Tuning a minibinder against rubrerythrin, edit by edit

The target was rubrerythrin from Thermotogaceae, a member of the ferritin-like family of helical proteins, and the sequence used may be just one domain of it. The site was a mostly helical surface that mixed hydrophobic side chains with charged ones. An 88-residue minibinder faced it mainly with its first helix and part of a beta sheet.

Target sequence: MVSLGDLLSIALKIEASGYEFYSNLSRQHSDSLQKFFSDLAEQERQHQEIFRKLIEDDKKKNASLSNWIEEETAGYLKSLADVSIFPNIEKMKTNMTSQDALNFAIGVEKDSIIFYSELIPYIEEEKQIIKEIIAEEKRHLMDLLSIKL

Starting binder: NSEEEARMARLKRVAAELIKRFYRVLKLKYSDDPDAEIEIEQRQEGDEVVLYITVRAYGMITRHRVIITHEDGRVLIQAEKLSEVPAQ

Predicted complex (target, then binder):
């Protein structure tokens, strides 16, 4: 059975992957590009803290069994991650050129936007925080697509 | 029997909805590859309904299956990767 905590953990894994991509790109560049990627990495780190807090809050509520989402919906979201998200994240562990890392970062931003958007209807509290994260991920995507390496 | 038939009908209705959702999401994800192809095939395999998802994108062909089953009055959905190979 897939819980809301399990789905939030998937979101955390997506954000951790983004942090690694941006940190790697920052180390490979200097001047304005280094700062740009470092700032994006810091934003991904902040998103990780938000999802960690949501996971902790869910655990406290889950003691009362109030946080289960519909089993069909949870199964769909987990299957979406297995089919679409985790394969992309697993490829991050290979040696990458800066262009390959940028392309994977773009993929991670798309994954986060898609997954969090699918998650929103099933979040009762903190929807606004997740919507703000989605808006930031869309800005990241647009910025990344404008970069020439 | 009629109870078994009702369970299978429910699984098939869930499968039809999942096909729509997976197509929408995968089309969005691979929208920047104009040659991307997404194929989802539904099969009944015993007491289960299985979706076979094939994505050709970025020079790769990836295949997954999504297994939809009935257990203790609940519908369970699980996915597993079948293969990932370069496209020719």
């Amino acid at each position: 059975m897939v819980s809301l905590g399990d789905l939030l953990s998937i979101a955390l894994k997506i954000e951790a992957s983004g942090y690694e991509f941006y940190s790697n790109l920052s180390r490979q560049h200097s001047d304005s590009l280094q700062k740009f990627f470092s700032d994006l990495a810091e934003q991904e780190r902040q998103h990780q803290e938000i999802f960690r807090k949501l996971i902790e809050d869910d655990k406290k509520k889950n003691a009362s069994l109030s946080n289960w989402i519909e089993e069909e919906t949870a199964g769909y979201l987990k299957s979406l991650a297995d089919v679409s998200i985790f394969p992309n994240i697993e490829k991050m562990k290979t040696n990458m050129t800066s262009q390959d890392a940028l392309n994977f970062a773009i993929g991670v931003e798309k994954d986060s936007i898609i997954f969090y958007s699918e998650l929103i209807p099933y979040i009762e509290e903190e929807k606004q925080i997740i919507k703000e994260i989605i808006a930031e991920e869309k800005r990241h995507l647009m910025d990344l697509l404008s970069i020439k390496l | 029997n009629s109870e078994e038939e009702a369970r299978m009908a429910r699984l098939k209705r869930v499968a039809a909805e999942l096909i729509k959702r997976f197509y929408r999401v995968l089309k969005l994800k691979y929208s920047d590859d104009p040659d991307a192809e997404i194929e989802i095939e539904q099969r009944q395999e015993g007491d289960e309904v299985v979706l076979y998802i094939t994505v050709r994108a970025y020079g790769m062909i990836t295949r997954h299956r999504v297994i939809i089953t009935h257990e203790d009055g609940r519908v369970l959905i699980q996915a597993e990767k079948l293969s990932e190979v370069p496209a020719q």

All structures and binding outcomes here were computational predictions from a model, not measured results. Each variant was built on the incumbent, the best design up to that point, and compared with it.

1. L26I, in the binder's first helix, was expected to give a weaker binder. The leucine had only grazed the target's S84, and the isoleucine grazed the target's V83 instead, while binder F22 lost its packing against target Y76. Isoleucine branches close to the backbone and suits a helix less well, which may have disturbed the neighboring side chains. The starting design remained the incumbent.

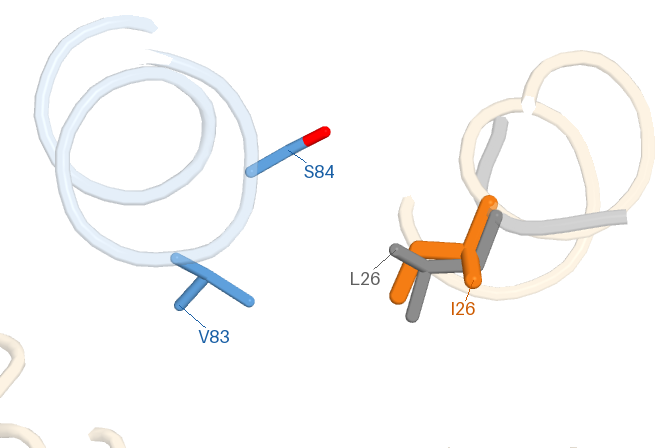
L26I beside target V83 and S84, with the old side chain in gray, the new one in orange and the target's residues in blue. Only one of the repeated predictions is pictured each time, with dashes for its possible hydrogen bonds; a bond that most other predictions lack is treated as absent in the text.

2. R24N, in the same helix, left predicted affinity about where it was. The arginine had formed a salt bridge with target E118, whereas the short, neutral asparagine made no lasting contact. That bridge apparently contributed little, as often happens when charges can pair with water instead. The edit was not kept.

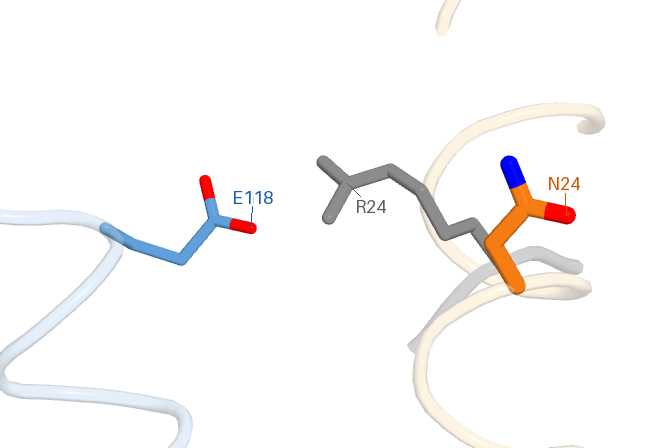
R24N and the target's E118.

3. L18A/E84N, changing the first helix and the fourth strand together, was computed to be favorable. Binder L18 had rested against target Y76, a contact the alanine gave up. Binder E84 had formed a salt bridge with target K91, which the asparagine only brushed. Elsewhere, binder R21 gained a salt bridge with target E118, and binder I53 and I77 settled against target V83 and Y76, respectively. Smaller side chains may have let the binder seat itself differently, though neither edit could be credited alone. This variant became the incumbent.

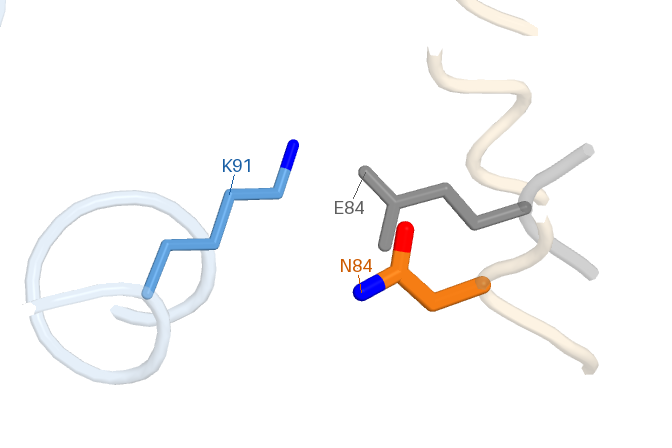
E84N and the target's K91.

4. V66A, in the third strand, was strongly disfavored by the calculation. The valine had made only glancing contact with target S79 and V83, yet with alanine the model could no longer place the binder with confidence. Such light contacts did not explain the result. Valine favors beta strands and may have been supporting the binder's own fold, so its role was possibly structural. It was retained.

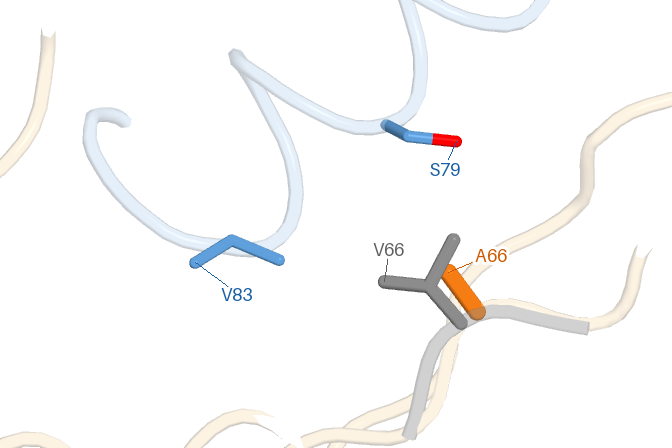
V66A near target S79 and V83.

5. With R10Y, early in the first helix, predicted affinity was essentially unchanged. In the incumbent the arginine only skimmed target E72, and the tyrosine did the same. Trading a positive charge for an aromatic ring seemed to matter little at this fringe of the interface, and the incumbent stood.

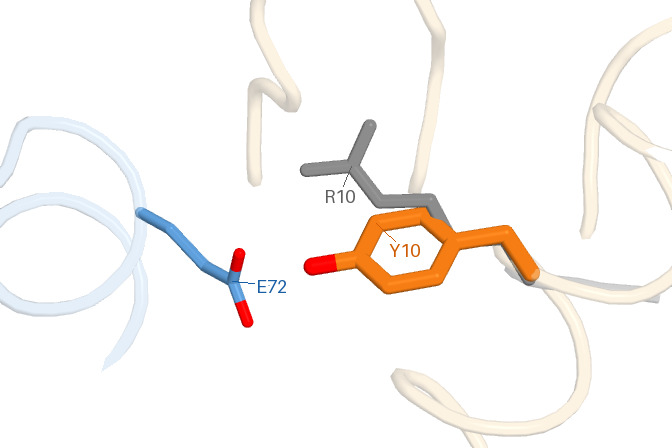
R10Y and the target's E72.

6. Predicted affinity fell steeply with A79R, in the fourth strand. The binder's alanine had nestled against target S79 and D82, and the arginine variant yielded no reliable model of the complex. A nearby aspartate might look like an invitation for a positive charge, but there was probably too little room for so long a side chain. The alanine stayed.

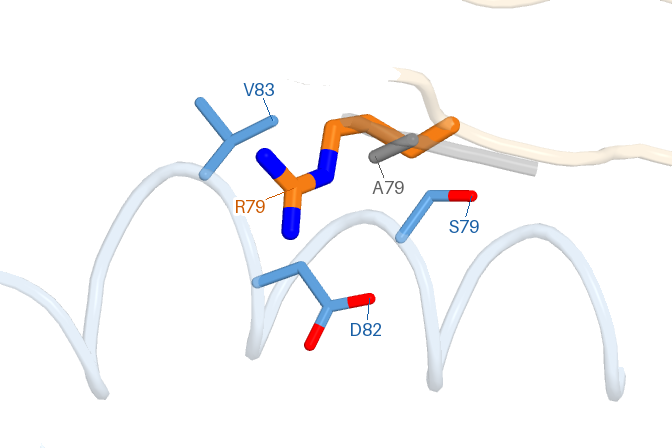
A79R with target S79, D82 and V83.

7. M60F, in the third strand, was expected to make a stronger binder. The methionine had hardly reached target K91, while the phenylalanine packed against it. Lysine carries its charge at the end of a hydrocarbon stalk, and a flat, rigid ring plausibly covered that stalk better than flexible methionine did. The edit was carried forward.

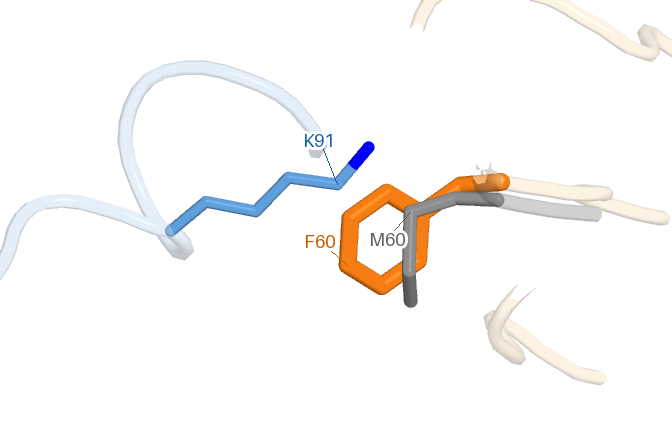
M60F and the target's K91.

8. H64N, also in the third strand, was computed to be highly unfavorable. The histidine had both hydrogen-bonded to the backbone of target D82 and packed against target V83, and the asparagine kept only the packing. Binder K29 also exchanged a backbone hydrogen bond with target K110 for a hydrogen bond to target S84, and binder R10 gained a salt bridge with target E72. The likeliest reading was that the shorter side chain could not reach the D82 backbone, and the new contacts did not compensate. The histidine was kept.

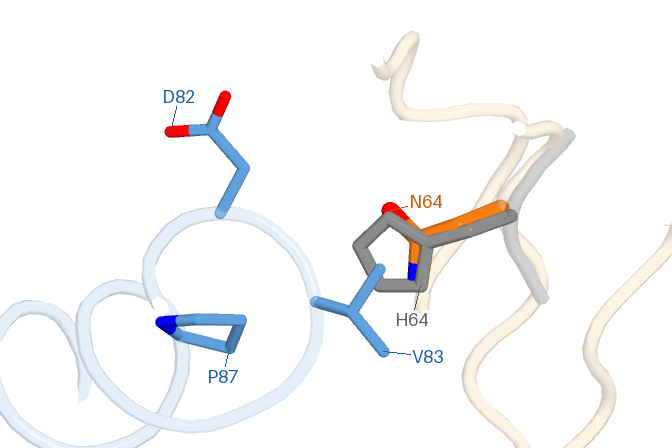
H64N with target D82, V83 and P87.

9. Predicted affinity rose with D32N, in the loop after the first helix. The aspartate's salt bridge with target K110 became a hydrogen bond from the asparagine. Around it, binder S31 and the backbone of L28 gained hydrogen bonds to the same lysine, while binder K29 lost its own backbone bond to that lysine and packed against target G107. A neutral polar group may have let the end of the helix gather around K110 more comfortably. This variant took over as incumbent.

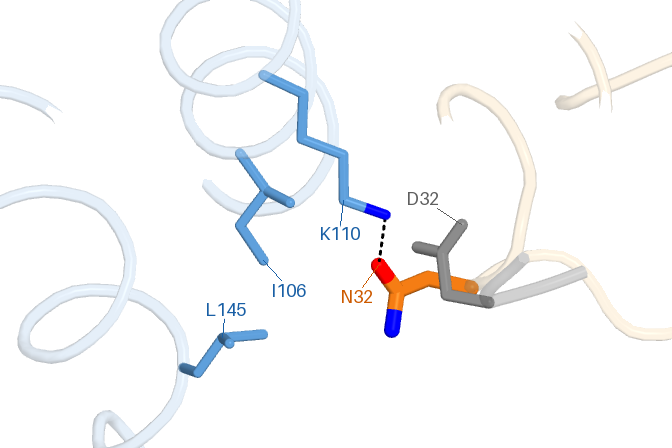
D32N with target I106, K110 and L145.

10. The calculation disfavored K81L, in the fourth strand. The lysine had formed a salt bridge with target E90, and the leucine found no steady partner. Binder N84 lost its hydrogen bond to E90 as well. Binder K29 moved its packing from target G107 to S84, and binder T62 came against target P87, but the acidic E90 seemed better served by polar neighbors. The edit was dropped.

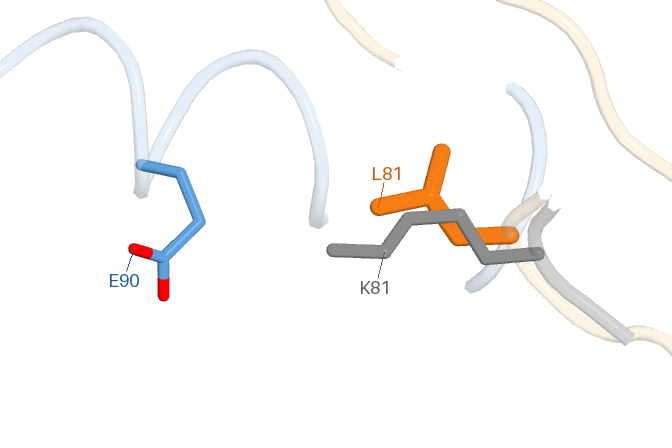
K81L and the target's E90.

11. V66A, now made on the updated incumbent, was again expected to be a much weaker binder. As before, the valine lay only lightly against target S79 and V83, and the alanine variant could not be positioned with any certainty. The intervening edits had not relieved the apparent need for this strand residue, and the incumbent was unchanged.

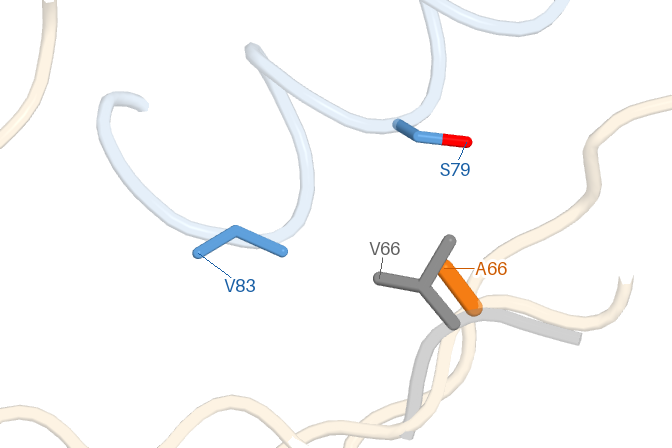
V66A near target S79 and V83.

12. F60M/H64S, a pair of third-strand edits, sent predicted affinity sharply down. The return to methionine gave up the packing against target K91. The serine still touched target V83 but lacked the histidine's hydrogen bond to the D82 backbone. Binder L26 also came away from target V83 and S84, and binder K29 left target G107 while gaining a hydrogen bond to S84. Variants 7 and 8 suggested that both edits could have hurt, though their shares were not separable. Neither was kept.

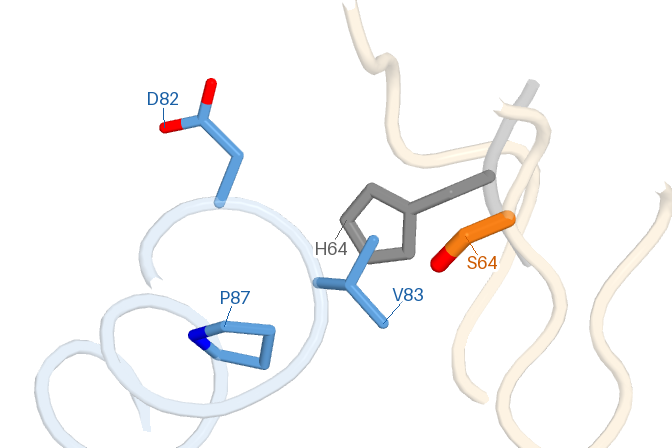
H64S with target D82, V83 and P87.

13. K29R, near the end of the first helix, was favored by the calculation. Like the lysine, the arginine packed against target G107 and D111 and formed a salt bridge with D111. The lysine's hydrogen bond to the backbone of target S84 disappeared, and binder Y30 gained one to target N88. Arginine's broad, flat charged group may have fitted better over the space left by glycine while still pairing with the aspartate. It joined the incumbent.

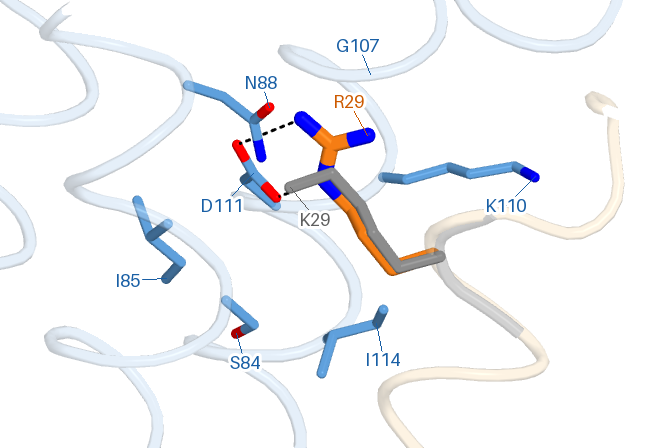
K29R among target S84, N88, G107, K110, D111 and I114.

14. R29V/L76F, in the first helix and fourth strand, was expected to be a far weaker binder. The valine preserved packing against target G107 and D111 but could not form the salt bridge, and the phenylalanine lay against target E71 just as the leucine had. Binder Y30 and Y58 gained packing on target N88 and F104, respectively, while binder R24 lost its bridge to target E118 and binder L26 its contact with target S84. Leaving D111 without its charged partner was a plausible cause, but L76F might have contributed. Both edits were discarded.

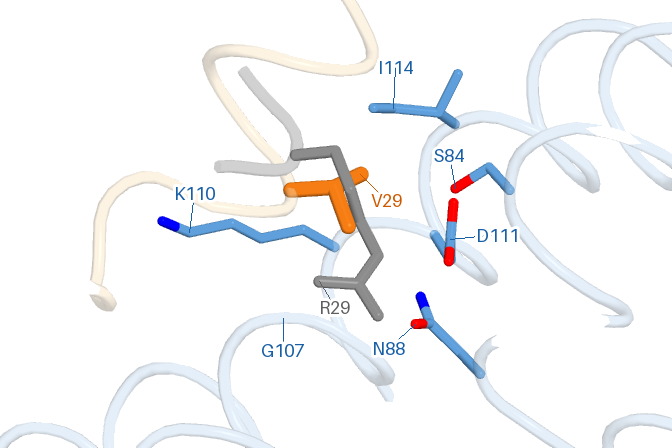
R29V among target S84, N88, G107, K110, D111 and I114.

15. A79L, in the fourth strand, was computed to be very unfavorable. The leucine packed against target S79 and D82 and additionally reached V83. However, the backbone hydrogen bond from this position to target S79 was gone, and binder F22 lost its hold on V83. Together with A79R, this suggested that the strand needed to lie close to the target helix, and that larger side chains propped it away. The incumbent kept its alanine.

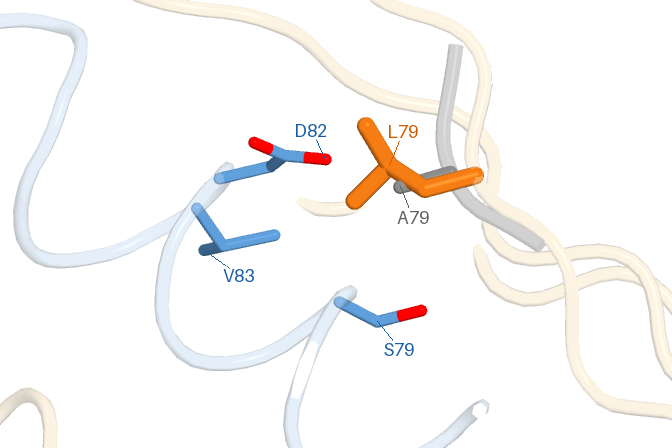
A79L with target S79, D82 and V83.

16. For R21M/N32L, in the first helix and the loop after it, predicted affinity fell a long way. The methionine stayed against target Y76 but lost the arginine's salt bridge with target E118. The leucine replaced the asparagine's hydrogen bond to target K110 with faint contacts to I106, K110 and L145. Binder F22 also parted from target L80, and the backbone of binder A79 from target S79. Each edit removed a polar partner for a target charge, so either or both could have been responsible. Neither was adopted.

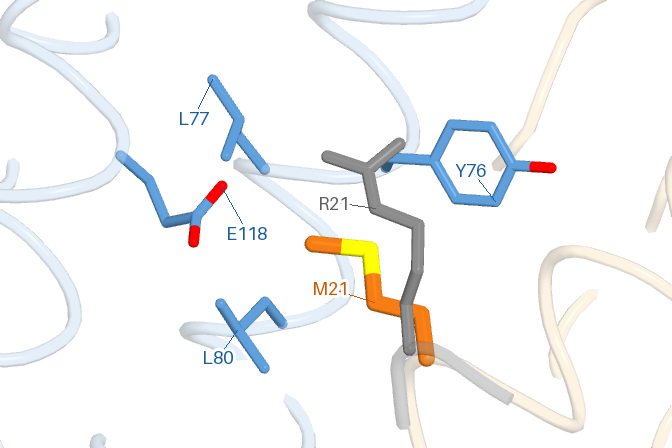
R21M with target Y76, L77, L80 and E118.

The best design overall was variant 13, carrying L18A/K29R/D32N/M60F/E84N. It was expected to be a much stronger binder than the starting design, and its interface was modelled with confidence.

Final binder: NSEEEARMARLKRVAAEAIKRFYRVLKLRYSNDPDAEIEIEQRQEGDEVVLYITVRAYGFITRHRVIITHEDGRVLIQAEKLSNVPAQ

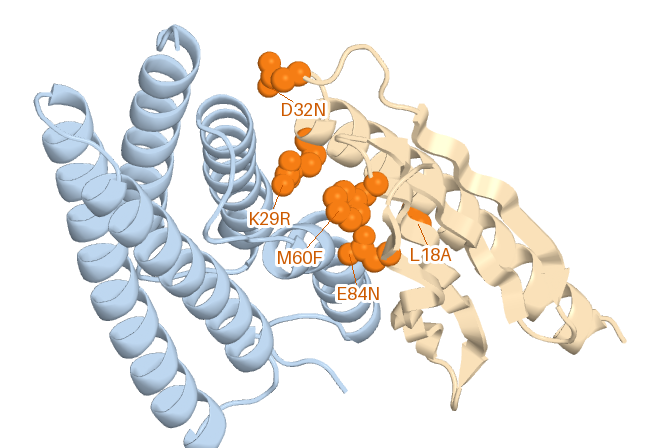
The whole final complex, with the target in pale blue, the binder in pale orange and the side chains that differ from the start as orange spheres.

The predictions favored a binder that covered the target's Y76, L80, V83 and I114 with hydrophobic side chains, here binder F22, V25, L26, I53 and I77, although most of these were never varied. On the binder's sheet, they favored a small alanine at 79 against target S79 and D82, histidine at 64 to reach the D82 backbone, valine at 66 and an aromatic ring at 60 against target K91. Around that center, they favored polar partners for the target's charges: arginine at binder position 29 for D111, neutral asparagine at 32 for K110 and lysine at 81 for E90. Binder R21, facing Y76 and E118, looked worth keeping but was only changed as part of a pair, while positions 10 and 24 tolerated the substitutions tried. The changes to avoid, by these calculations, were adding bulk at 79, shrinking 64 or 66, putting isoleucine at 26, and replacing the polar partners of target charges with hydrophobic side chains.